Researcher: How does a small protein grip a surface where charged arginines sit beside valines and prolines? It has to cover hydrophobic groups without leaving the charges stranded. That is the problem posed by this site on a DUF3024 domain-containing protein from Acidiferrobacter.

The target sequence is: MNDLVAPPIHPNDVDRRRILRLLKNRRRYRYVTPTVLPGPEGYIVRSPCCSRTVDSAGGVIDVAWLRFRSGHNVWHLYRRDHITDAWVIQSAQPSLAEAVAELNDDPARVYWA

The starting design, an 88-residue minibinder, is: QLSPELREQLEQYRQRGFRGFTLQQLEEILAQAGPEEREAVRRFLAEFFIYLLMLPEDIEFTPEEEAALDELERIYYEYYYERRRRAQ

A model of the two together, with the target as the first chain:
């Protein structure tokens, strides 16, 4: 069979659910339940906030945006700057699993406020 | 285009679901596939990954199952992102 297989279109429900499942391995925010929403060319992760500095009322905050760059097979990972209310690119990863692993580990403490 | 033996083996995994699958079992399936079966096996495994993700979200996987799921994820993404058109 001589097929060219096109990359999946993002967002889609399969990868949204995969991200949600992978988030179980996050280092922090383990006692609240994050959500994964469709976003531009990818997914937006939100969570009840555990930081009194970012949201003293404990509301829901934007945590990360996982954006797939079609044609390059690359995932861009953005953090939310809660002061400017803007997305800031943090890294590019070759797979969804690696992008979520960086998000889960959050070594610079920039995603999970 | 799957051999009858490999098709039966793969269908058994589909009927059993994911429980108890190991990374070694997945590697054995891939190793059994000859050149003519390789694409069909990868398609089956990519579709199996999709099936597993559509299970109820409250299902928890063991660490061994998660390792096998990570490899299925890699197969899923390679199947859909493989760049064969540049060679043709």

Modeller: All structures and binding effects here are computed, and none is measured. At the start, the binder's third helix lies against the target's V14, R17 and R18. Its fourth helix offers acidic side chains to R18, and tyrosines to D15 and the target's proline-rich N-terminal loop.

Researcher: What does the swap Y51->E do in the binder's third helix?

Modeller: It is computed to be unfavorable, and the candidate has no reliable binding pose. Y51 has no lasting contact with the target, so the interface offers no explanation. The ring may support the binder's own fold.

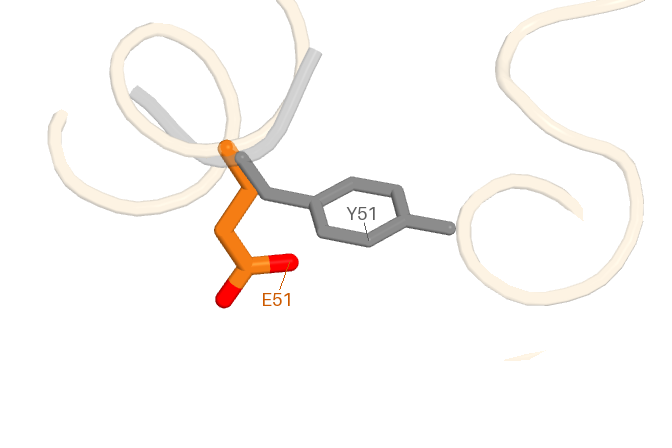
Y51->E, with the old side chain gray and the new one orange; target residues, blue in these close-ups, are too distant to appear here. Throughout, dashed lines are the polar contacts of just the one model drawn; the description keeps to bonds found in a majority of the models.

Researcher: And F49->L/E57->L?

Modeller: Computed binding goes down, with no dependable pose. The binder's F49 only grazes target R18, while its loop residue E57 forms salt bridges with R16 and R17. Leucine cannot pair with those charges, a plausible cost, though the swaps are not tested separately.

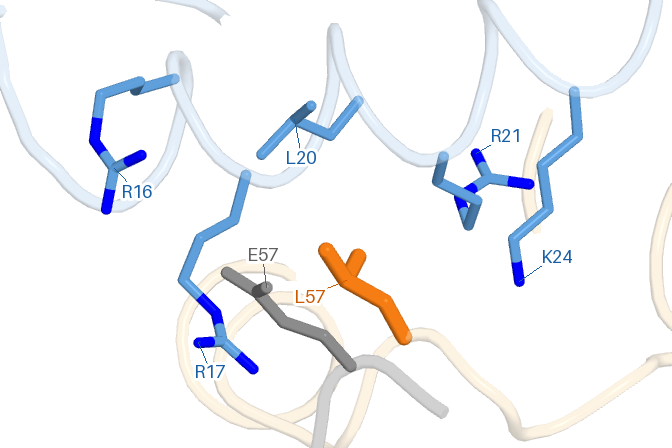
E57->L with target R16, R17, L20, R21 and K24.

Researcher: What about Y80->M in the fourth helix?

Modeller: That is computed to be unfavorable, and the placement becomes uncertain. The tyrosine rests against target V5 and P8. Flat aromatic rings stack well on proline, and a flexible methionine probably makes a poorer substitute.

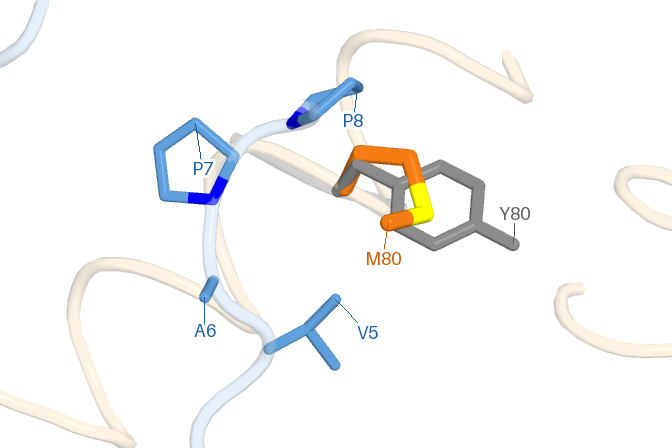
Y80->M, laid onto the earlier pose, with target V5, A6, P7 and P8.

Researcher: How does R83->M fare in the binder's tail?

Modeller: Computed binding drops, and no trustworthy pose emerges. R83 has no persistent partner on the target at this stage, so the contacts leave the result unexplained.

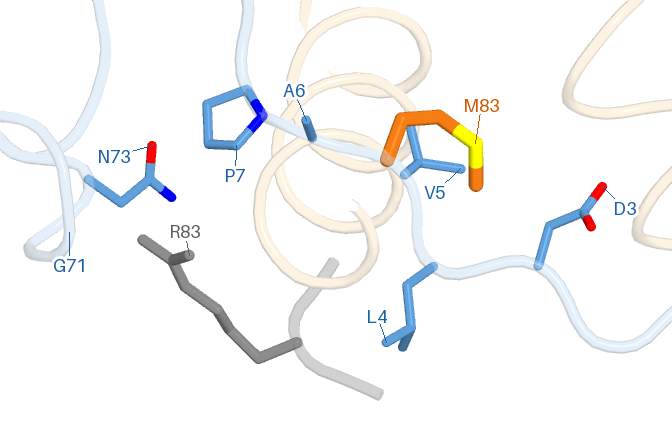
R83->M, laid onto the earlier pose, near target D3 to P7, G71 and N73.

Researcher: Suppose the fourth helix takes L69->F.

Modeller: The swap is computed to be unfavorable, again without a credible pose. The leucine lies against target R18, and a larger, rigid ring may fit that space badly. The starting design remains the incumbent.

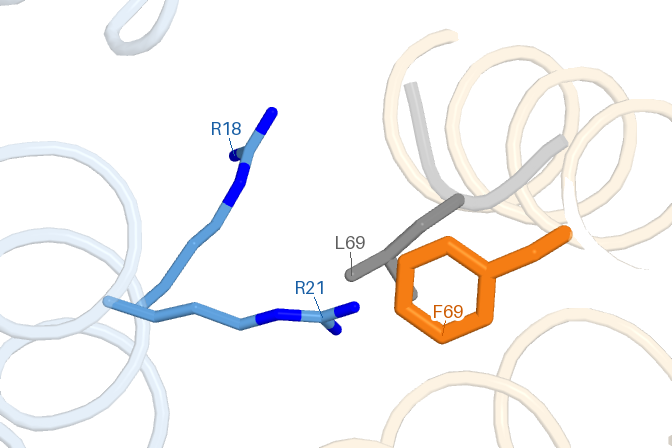
L69->F with target R18 and R21.

Researcher: What happens with L23->K/L52->I/Y77->H?

Modeller: Computed binding goes up, and this candidate becomes the incumbent. Binder position 77 trades the tyrosine's hydrogen bond to target D15 for histidine contact with S95, and the binder's M54 gains contact with V14. Position 23 stays off the interface, while 52 loses a faint touch on R21. The shorter ring may let the helices settle better, but no single swap can take the credit.

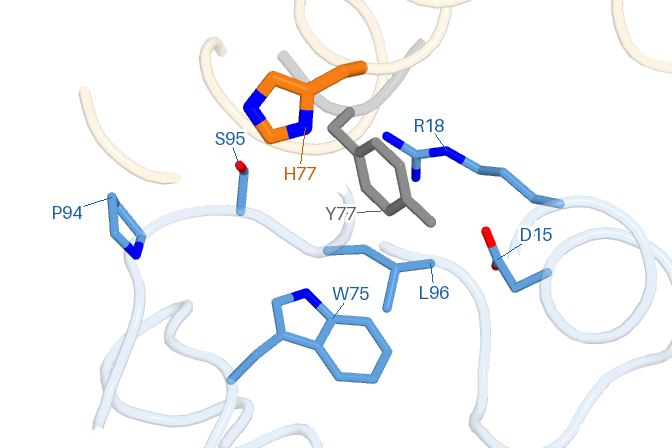
Y77->H with target D15, R18, W75, P94, S95 and L96.

Researcher: On that incumbent, what does M54->F/E73->Q/Y76->K do?

Modeller: It is computed to be strongly unfavorable, with no reliable pose. In the incumbent, M54 covers target V14 and R17, E73 forms a salt bridge with R18, and Y76 lies on V14 and R18 while hydrogen bonding to D15. The candidate removes a negative charge and adds a positive one beside an arginine, which probably hurts, though the bulkier F54 could contribute too.

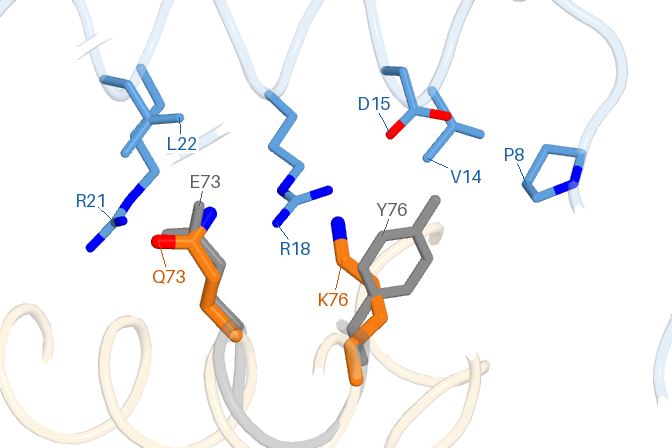
E73->Q/Y76->K, laid onto the earlier pose, with target P8, V14, D15, R18, R21 and L22.

Researcher: And L53->T/E66->D/A87->I?

Modeller: Computed binding falls sharply, and the binder finds no convincing placement. Its L53 sits among target V14, R17 and R18, with a backbone hydrogen bond to R17. E66 pairs with R21, and A87 touches L4. Threonine offers less hydrophobic surface, aspartate has less reach, and isoleucine adds bulk, so any of them could be responsible.

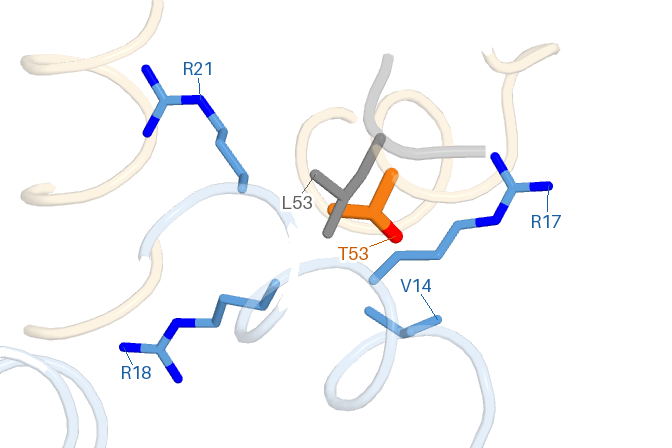
L53->T, laid onto the earlier pose, with target V14, R17, R18 and R21.

Researcher: What comes of I50->M/L53->H/L69->I?

Modeller: The set is computed to be very unfavorable, and the pose is unresolved. It alters the binder's hydrophobic cover over target V14 at position 50, over V14, R17 and R18 at 53, and over R21 at 69. A polar histidine may suit the hydrocarbon stems of the arginines poorly, but its effect is not isolated.

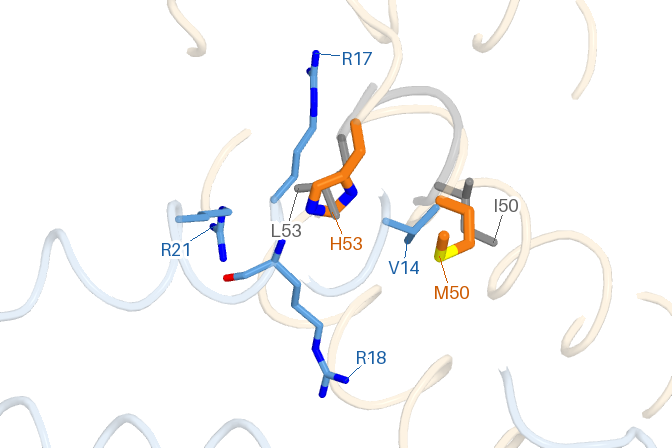
I50->M/L53->H, laid onto the earlier pose, with target V14, R17, R18 and R21.

Researcher: Does F61->Y, in the loop between the binder's third and fourth helices, change anything?

Modeller: Computed binding rises, so the swap is carried forward. Although F61 touches target R21 in the starting design, neither ring holds a steady contact now, and the binder's M54 loses its contact with V14. The contacts do not account for the gain.

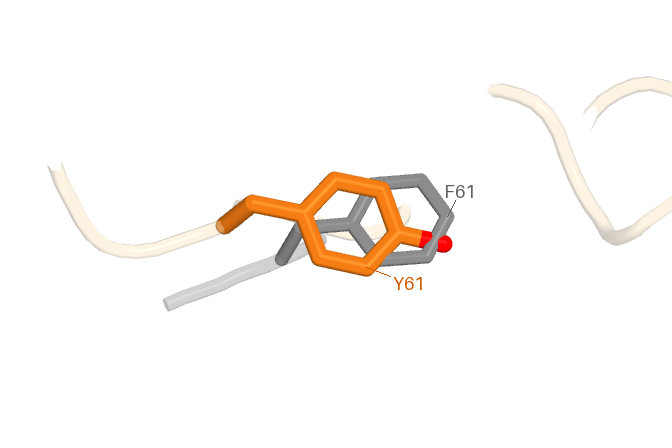
F61->Y, with no target residue close enough to draw.

Researcher: What about R84->P in the tail?

Modeller: It is computed to be favorable and joins the incumbent. The arginine lies on target P7, whereas the proline merely brushes D3. Nearby, the binder's Y81 gains contact with target W75, and its R83 with V5. Proline restricts the backbone, which may position those neighbors better.

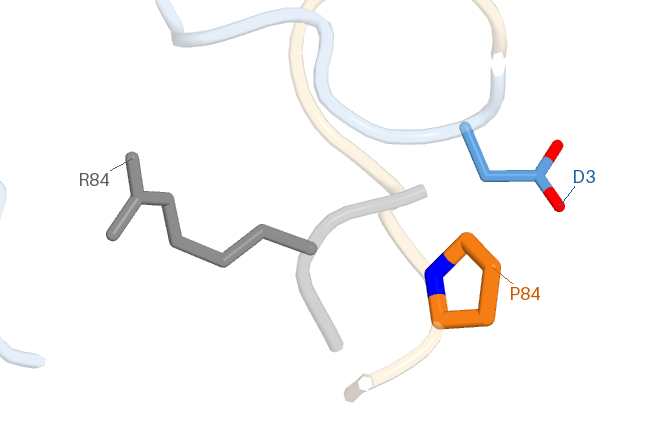
R84->P, with the old binder laid onto the new pose, near target D3.

Researcher: How does L53->M do by itself?

Modeller: Computed binding goes down, so the incumbent stays. The leucine now contacts target R17 and R18. Methionine keeps R17 and its backbone hydrogen bond, and reaches V14 and R21, but gives up R18, which the binder's E73 now lies against. Wider reach evidently does not ensure a better fit in this setting.

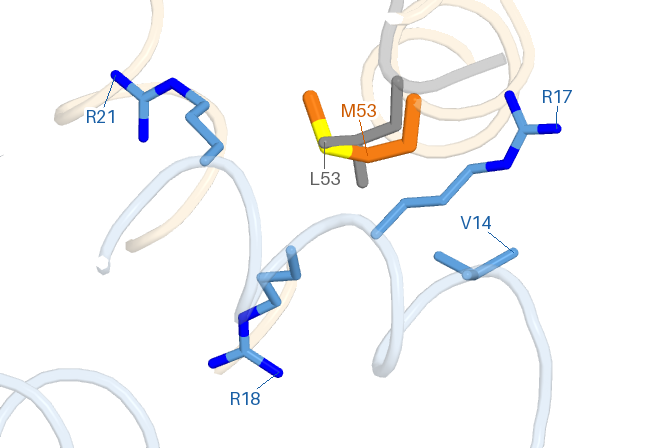
L53->M with target V14, R17, R18 and R21.

Researcher: And G34->S, in a binder loop?

Modeller: Computed binding is essentially unchanged, and the swap is not kept. Neither residue engages the target. The binder's L53 picks up target R21 and its M54 picks up V14, without a clear predicted benefit.

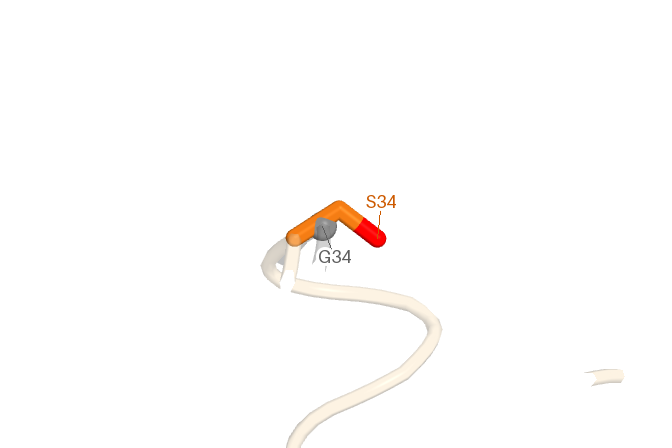
G34->S, with no target residue close enough to draw.

Researcher: What does L55->G do just after the third helix?

Modeller: It is computed to be strongly unfavorable. Glycine keeps the backbone hydrogen bond to target R17, but the pose shifts. The binder's F49, L53 and M54 gain contact with V14, while E66 loses its salt bridges to R21 and K24 and a backbone hydrogen bond to R21. The leucine side chain may help hold this loop in shape.

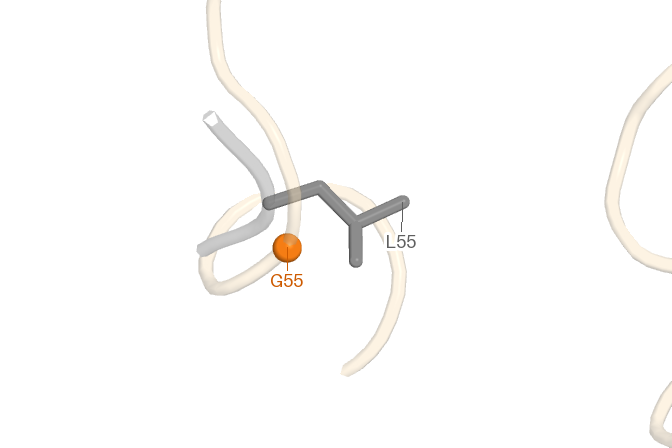
L55->G, with no target residue close enough to draw.

Researcher: What about E82->G in the tail?

Modeller: Computed binding declines, leaving the incumbent in place. Neither residue has a stable target contact, but the binder's Y81 lets go of target W75, and its R83 of V5. Glycine's extra freedom may let the tail rearrange, here to no advantage.

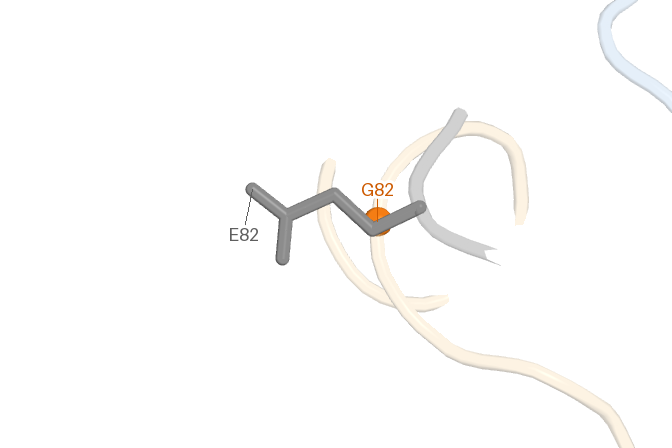
E82->G, with no target residue close enough to draw.

Researcher: And the two together, L53->M/E82->G?

Modeller: The pair is computed to be favorable and becomes the incumbent, although each swap alone lowers computed binding. The pose shifts, and M53 now spans target V14, R17, R18 and R21, while G82 skims target N73. The binder's F49 and M54 gain V14, and I50 gains L4. In exchange, L55 loses its backbone hydrogen bond to R17, and E66 its bonds to R21. Perhaps the freer tail permits a placement in which methionine fits fully.

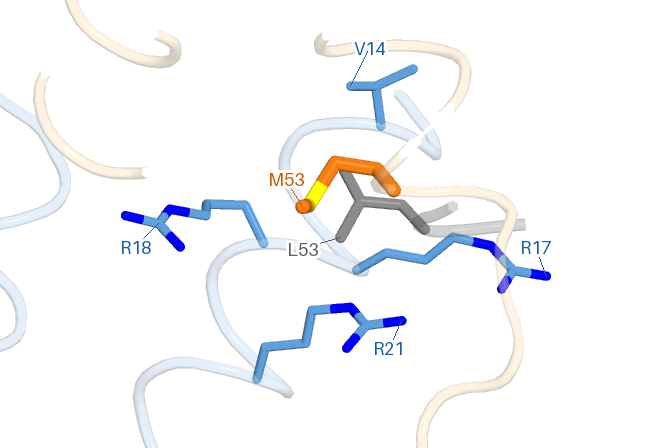
L53->M in the paired candidate, with target V14, R17, R18 and R21.

Researcher: Which design comes out best overall?

Modeller: That last candidate, carrying L23->K/L52->I/L53->M/F61->Y/Y77->H/E82->G/R84->P. Its computed binding is far above the start, and its interface is predicted with confidence.

Its sequence is: QLSPELREQLEQYRQRGFRGFTKQQLEEILAQAGPEEREAVRRFLAEFFIYIMMLPEDIEYTPEEEAALDELERIYHEYYYGRPRRAQ

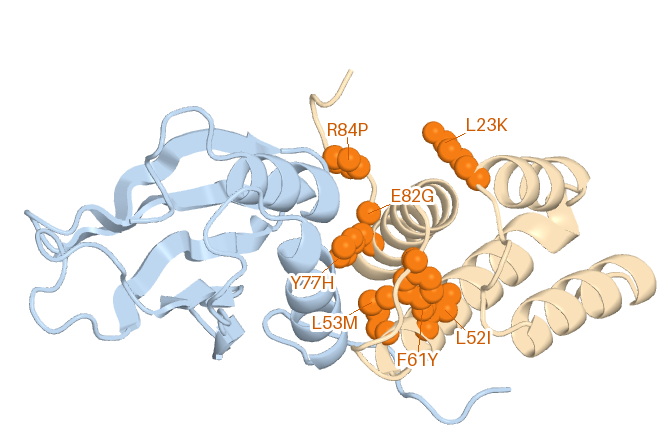
The final complex, with the target pale blue, the binder pale orange and side chains that differ from the start as orange spheres.

Researcher: So what does this target want from a binder?

Modeller: The predictions favor hydrophobic cover over target V14 and the neighboring arginine stems, supplied by the binder's F49, I50, M53 and M54. They favor acids at the charged tips, with binder E57 meeting R17, and D70 and E73 meeting R18. The binder's loop backbone at 55 to 57 adds hydrogen bonds to R21 and K24.

Along the fourth helix, they favor rings that can also hydrogen bond. In the final model, the binder's Y76 and H77 both bond to target D15, Y80 lies on A6 and P7, and Y81 contacts H10 and F68 while bonding to N12 and the P7 backbone. In the tail, P84 rests on target P94, and the backbones of R83 and R85 bond to target N73 and H72.

The predictions argue against glycine at binder position 55, phenylalanine at 69, methionine at 80 or 83, and glutamate at 51. Less certainly, since these swaps come in groups, avoid removing the acids that face the arginines or putting polar residues at 53. Methionine at 53 and glycine at 82 are favored only as a pair.